# Side-chain changes in a nanobody against a Patescibacteria response regulator

The site on this response regulator from the Patescibacteria group posed a mixed chemical problem: a binder had to cover a hydrophobic helical patch while accommodating acidic loops and nearby lysines. All structures were generated by modelling, and their effects on binding were predicted rather than measured.

Target sequence, possibly one domain of the protein: MDKNVFLIEDDRFLREMLSQKLSEQKIKVDVAMDGKTALEMVKTIKPDLVLSDLLLPDVDGFDILAEIQKNPNFANVPVLVLSNLDRMEDIKRAKDLGAKDFMVKSNFTSNEIVAKVKEFLKI

Starting nanobody: QVQLVESGGGSVQPGGSLRLSCVVSGYTSGIYLMGWFRQVPGKGLEWVSGIERADDDAYYADSVKGRFTISQDNAKNTVYLQMNSLKPEDTAMYYCAASVYESRTRRYKQYWGKGTQVTVSS

The predicted pose of the binder on its target:
Amino acid sequence: MDKNVFLIEDDRFLREMLSQKLSEQKIKVDVAMDGKTALEMVKTIKPDLVLSDLLLPDVDGFDILAEIQKNPNFANVPVLVLSNLDRMEDIKRAKDLGAKDFMVKSNFTSNEIVAKVKEFLKI
Amino acid sequence: QVQLVESGGGSVQPGGSLRLSCVVSGYTSGIYLMGWFRQVPGKGLEWVSGIERADDDAYYADSVKGRFTISQDNAKNTVYLQMNSLKPEDTAMYYCAASVYESRTRRYKQYWGKGTQVTVSS
């Protein structure tokens, strides 16, 4: 069975890089390139994992985490944060809103990000 | 703050090869990703290829995979796109682009070159 990742990321190069690397692992990727699109997609999408930035051009990424946390369709869907926010208060807030892990972008290579995704997808 | 200058475009027959270069100057320490986009007249920008600066990982659009190779020489601040087995549909303006980390906003900003024309025709 193919796994599906919901990627919320506004930087086009990072979106293309992660989508390509995940596809090479036979992981389907659905993409939101801004927060408003992400909030609309949350209403109908059923991914196996969410990989989300918090620094988006239009909405507070923590509001997206809160909406996902409230949605019963996501009850068993791990949410991983990939963001350049690095303060302990931001990390704690994300975890309080249901994030299973928090990756500061500058600390991880693309291969390490993909490895973390596969870990939570149990593949 | 980052400047990108492409070169190496030109005209070539189908099946031919070209090598594009992109010289990067300015604030290069913040560059996370570099790559190439292309634009056929009357169409939007199409992503072609990208490379991660830290580990040389390369990524390709399906339409060019196996034919194009992206590489970089960080000592020369230069990114290359080797284009082999060129087809008429590869005819486009090719733009070098960089995704640069901005510490003030903690977000990436994209910088673009002026483009170099590639024309594939018999």
């Amino acid at each position: 069975m193919d796994k599906n990742v919901f990627l919320i990321e506004d930087d086009r190069f990072l979106r293309e890089m992660l989508s390509q690397k995940l596809s090479e692992q036979k992981i389907k990727v659905d993409v939101a390139m801004d927060g408003k699109t992400a909030l609309e997609m949350v209403k109908t999408i059923k991914p196996d994992l969410v990989l989300s930035d918090l620094l988006l051009p239009d909405v507070d990424g923590f509001d997206i985490l809160a909406e996902i946390q409230k949605n019963p369709n996501f009850a068993n869907v791990p949410v991983l944060v990939l963001s350049n926010l690095d303060r302990m208060e931001d990390i704690k807030r994300a975890k309080d809103l249901g994030a299973k892990d928090f990756m500061v972008k500058s600390n991880f290579t693309s291969n390490e990000i993909v490895a973390k995704v596969k870990e939570f997808l149990k593949i | 703050q980052v400047q990108l200058v492409e070169s190496g475009g030109g005209s070539v027959q189908p099946g031919g090869s070209l090598r594009l270069s992109c010289v990067v100057s300015g604030y290069t320490s913040g560059i996370y990703l570099m790559g190439w986009f292309r634009q056929v007249p009357g169409k939007g920008l199409e992503w072609v290829s990208g490379i991660e600066r830290a580990d040389d990982d390369a990524y390709y659009a399906d339409s060019v995979k196996g034919r194009f190779t992206i590489s970089q020489d960080n000592a020369k601040n230069t990114v290359y796109l080797q284009m082999n087995s060129l087809k008429p549909e590869d005819t486009a303006m090719y733009y070098c682009a960089a995704s640069v980390y901005e510490s003030r906003t903690r977000r990436y900003k994209q910088y673009w070159g002026k483009g170099t024309q590639v024309t594939v025709s018999s």

Numbering ran sequentially along each chain rather than following an antibody scheme. All mutations were in the binder, and each candidate was built on and compared with the reference, the best design up to that point.

## Y101→L/T105→G

In CDR3, Y101 rested against target N84, while T105 only grazed target L55. Together, the mutations improved predicted binding, and the candidate became the reference. L101 made little contact with N84 and G105 had no steady partner, while binder R106 gained contact with target L85 but lost its salt bridge to target D86. Smaller side chains may have let the loop settle, although neither mutation could be credited alone.

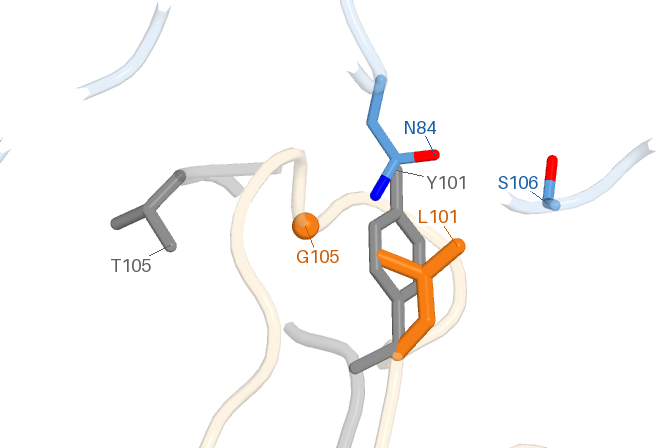
Y101→L/T105→G near target N84 and S106, with old side chains in gray, new ones in orange and target residues in blue. These views use one predicted model apiece and draw its polar contacts as dashes; only those that persist from model to model count as bonds in the text.

## R104→P

R104, in CDR3, had no consistent target contact. Proline improved predicted binding and was kept. It lightly touched target D86, and binder R106 no longer lay near the like-charged target R87. Proline may have stiffened the loop, with reduced repulsion also contributing.

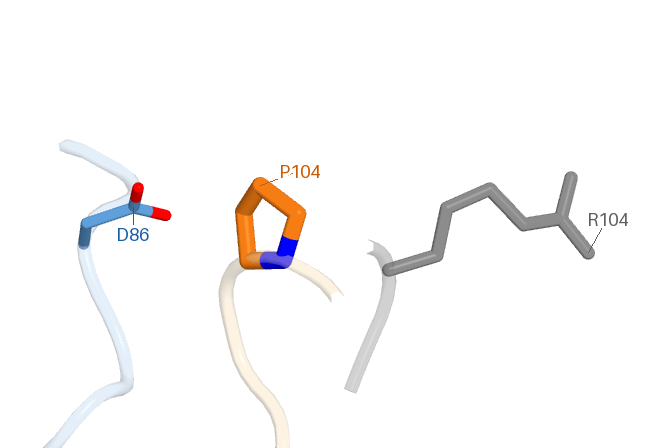
R104→P near target D86, with the old binder superimposed on the new pose.

## L101→A/Y108→R

In CDR3, L101 now lay against target N84, and Y108 against target D11 and K105. Predicted binding was reduced, so the pair was dropped. R108 formed salt bridges with target E9, D11 and D53, while A101 scarcely reached N84. The cost of burying charge or losing leucine's surface may have outweighed those bridges, but the two effects could not be separated.

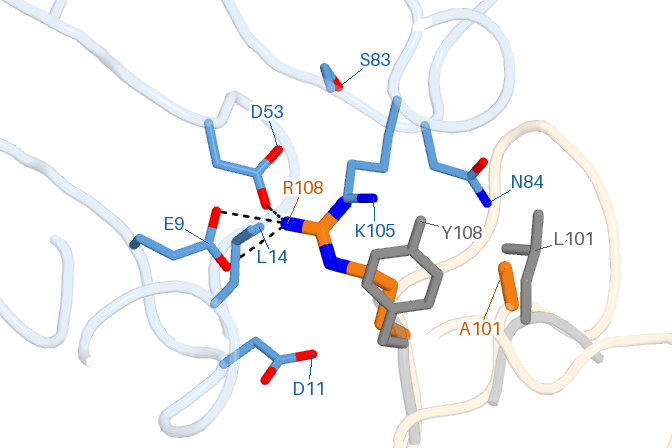
L101→A/Y108→R with target E9, D11, D53, N84 and K105.

## Y59→S

Y59, in CDR2, contacted target M17 and K21 and hydrogen-bonded to target S110. With serine, predicted binding improved, giving a new reference. S59 retained only the M17 contact, but in the binder framework W47 reached M17 and D62 hydrogen-bonded to target Q20. Removing the ring probably let the framework approach the helix more closely.

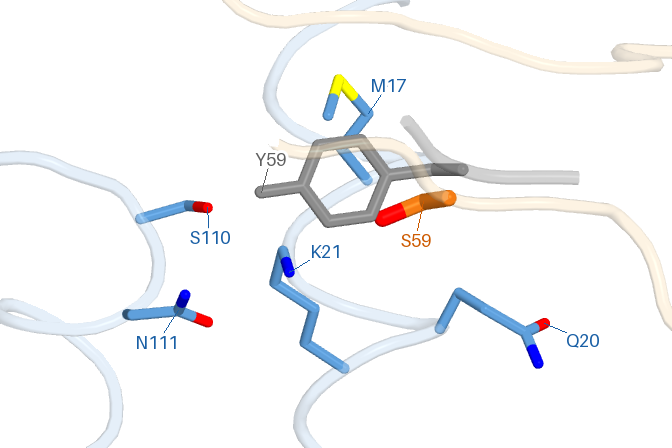
Y59→S with target M17, Q20, K21 and S110.

## Y108→D

Y108 lay against target D11, N84 and K105. Aspartate improved predicted binding and was carried forward. It formed a salt bridge with K105 despite sitting near the acidic target residues E9 and D11. Binder L101 shifted from target N84 to target S106, and binder E102 gained a backbone hydrogen bond to N84. The lysine pairing and loop adjustment apparently outweighed the repulsion.

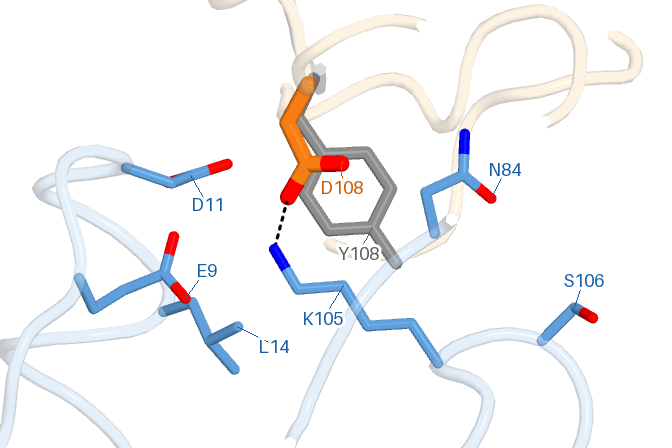
Y108→D with target E9, D11, N84 and K105.

## Y32→R

Y32, in CDR1, made only marginal contact with target D11 and L14. Arginine left predicted binding essentially unchanged and was not adopted. It hydrogen-bonded to the backbone of target K105 and F108, but the bond between binder E102 and target N84 disappeared. Gains and losses may have cancelled.

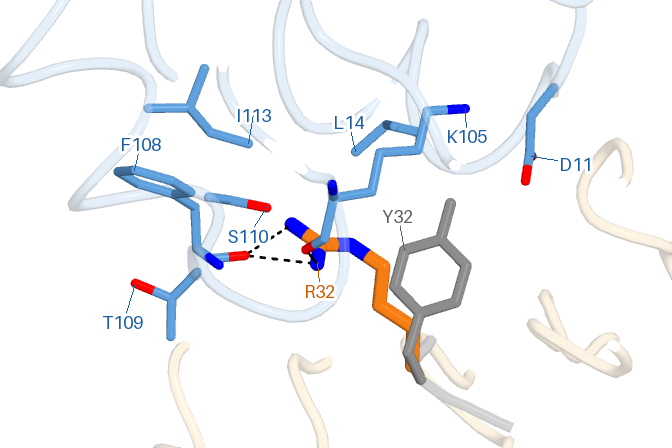
Y32→R with target D11, L14, K105 and F108.

## E102→G

E102, in CDR3, bonded to target N84 through its backbone. Predicted binding was about the same with glycine, and the reference stood. Binder residues 102, 103 and 105 lost their backbone bonds to N84, whereas binder D108 and Q110 gained hydrogen bonds to target N84 and D11, respectively, which possibly compensated.

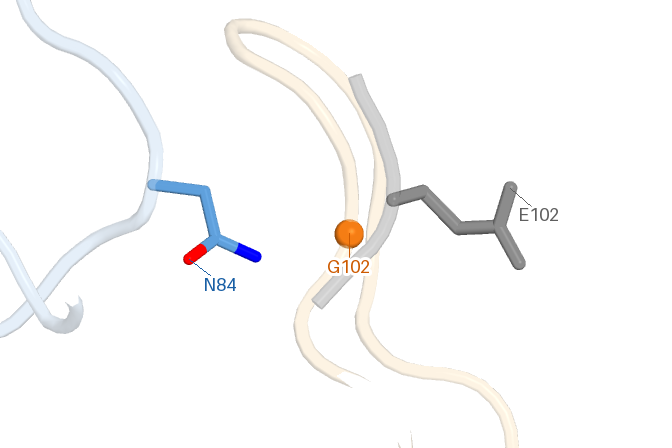
E102→G beside target N84.

## R106→K

R106, in CDR3, also made a backbone hydrogen bond to target N84. Lysine made no appreciable difference to predicted binding and was not retained. The bond persisted, as expected for a contact that did not use the side chain.

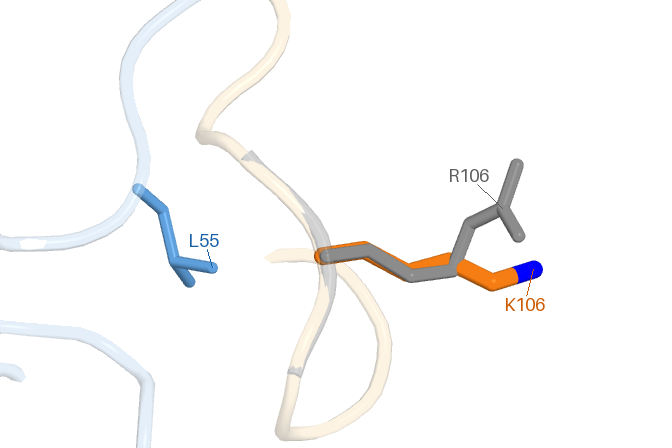
R106→K near target L55.

## P104→W

P104 sat against target D86. Tryptophan reduced predicted binding, so proline stayed. W104 hydrogen-bonded to D86 and contacted target R87, but binder residues 102, 103 and 105 lost their backbone bonds to target N84. Since glycine at 102 had shed the same bonds without penalty, added bulk or the loss of proline's rigidity probably mattered too.

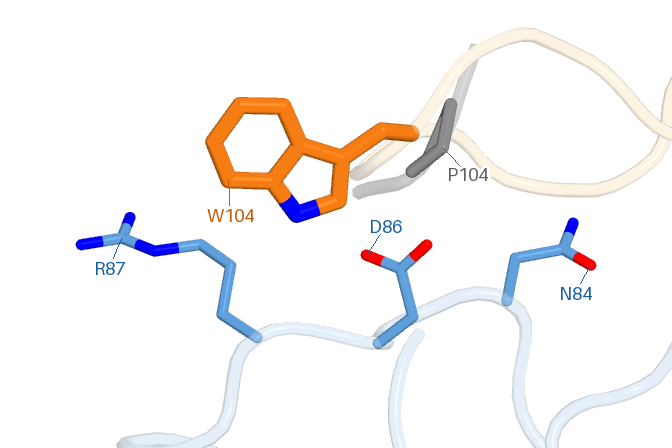
P104→W with target N84, D86 and R87.

## G35→W

G35, in CDR1, lay just within reach of target F13. Predicted binding was greatly reduced by tryptophan, which was discarded. The complex could not be modelled reliably, so no new contacts could be assigned. The indole plausibly filled space that F13 needed.

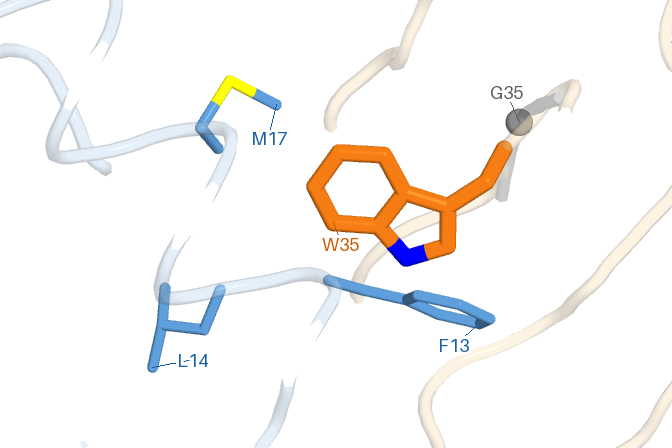
G35→W with target F13, L14 and M17.

## G50→P

G50, in CDR2, only brushed target F13 and M17. With proline, predicted binding was effectively unchanged, and glycine was kept. P50 contacted both residues, but binder W47 lost its contacts with them and binder L33 lost M17. Hydrophobic contact thus seemed to be redistributed rather than added.

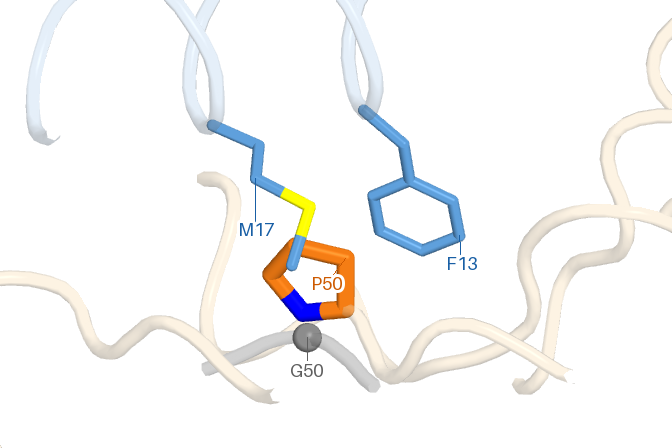
G50→P facing target F13 and M17.

## G50→S

The same glycine, at the edge of target F13 and M17, was changed to serine. This reduced predicted binding and was not kept. S50 touched M17, and binder Y60 lost its backbone hydrogen bond to target Q20. A hydroxyl may have suited these nonpolar surroundings less well than glycine or proline.

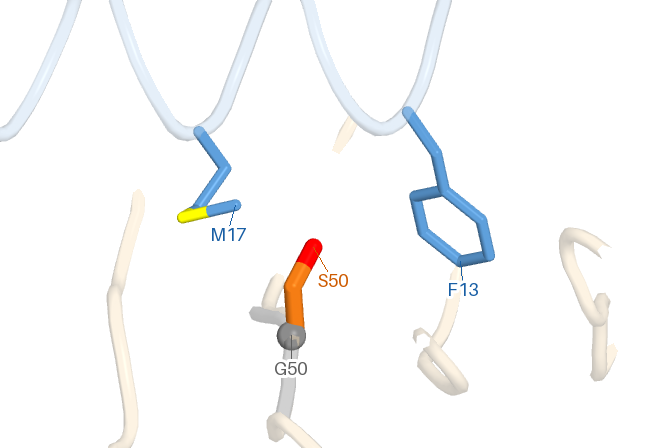
G50→S facing target F13 and M17.

## L101→K

L101 lay against target K105 and S106. Predicted binding was reduced with lysine, so leucine remained. K101 kept only the S106 contact, binder E102 and S103 lost their backbone bonds to target N84, and binder P104 left target D86. A positive charge beside K105 may have displaced the loop.

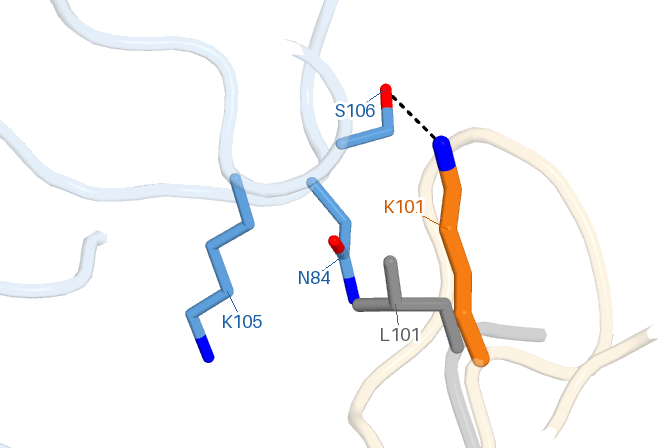
L101→K with target N84, K105 and S106.

## S99→F

S99, in CDR3, hydrogen-bonded to target D11. Phenylalanine sharply reduced predicted binding and was rejected. Its ring contacted target D11, F13 and L14, but the hydrogen bond was gone, as was the backbone bond between binder G105 and target N84. Crowding, together with covering a carboxylate without a polar partner, was the likely cost.

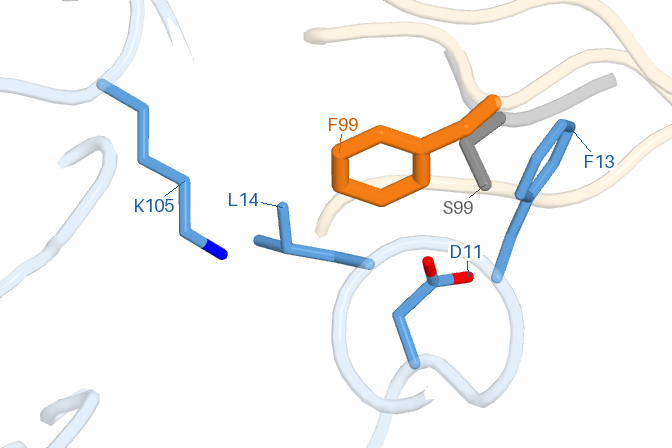
S99→F with target D11, F13, L14 and K105.

## S59→Y

S59 now made only slight contact with target M17, Q20 and K21. Restoring tyrosine greatly reduced predicted binding, and serine was retained. Y59 contacted M17 and K21 and hydrogen-bonded to target K21 and S110, but binder D62 lost its bond to Q20. As with the opposite mutation, this suggested that the ring hindered the framework's approach.

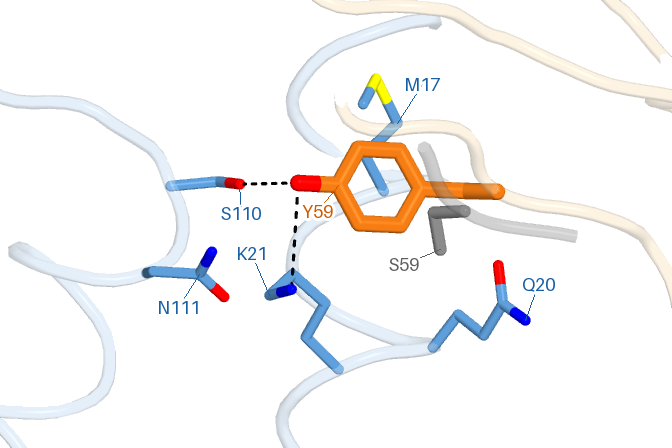
S59→Y with target M17, Q20, K21 and S110.

## Final design and preferences of the site

The best design carried Y59→S/Y101→L/R104→P/T105→G/Y108→D. Its predicted binding was greatly improved over the start, and its interface was modelled with confidence.

Final nanobody: QVQLVESGGGSVQPGGSLRLSCVVSGYTSGIYLMGWFRQVPGKGLEWVSGIERADDDASYADSVKGRFTISQDNAKNTVYLQMNSLKPEDTAMYYCAASVLESPGRRDKQYWGKGTQVTVSS

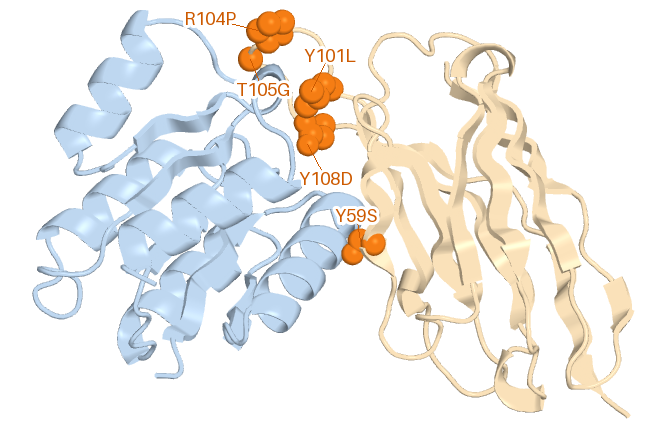
The final complex, with the target in pale blue, the binder in pale orange and side chains that differ from the start as orange spheres.

The predictions favored covering target F13, L14 and M17 with a hydrophobic surface, supplied by binder L33, F37, W47 and A97. Around it, binder D57, K65 and R107 formed salt bridges with target K21, E24 and D10, respectively, and binder E52 hydrogen-bonded to target S110. These positions were never varied, so their importance was inferred from contacts alone.

Among the binder positions tested, the predictions favored a small residue at 59, serine at 99 facing target D11, and glycine at 35. They also favored leucine at 101 and aspartate at 108, both beside target K105, and proline at 104 in the loop whose backbone bonded to target N84. Positions 32, 102 and 106 tolerated the substitutions tried, and position 50 tolerated proline. The changes to avoid were aromatic bulk at 35, 59, 99 or 104, serine at 50, lysine at 101, and alanine at 101 combined with arginine at 108.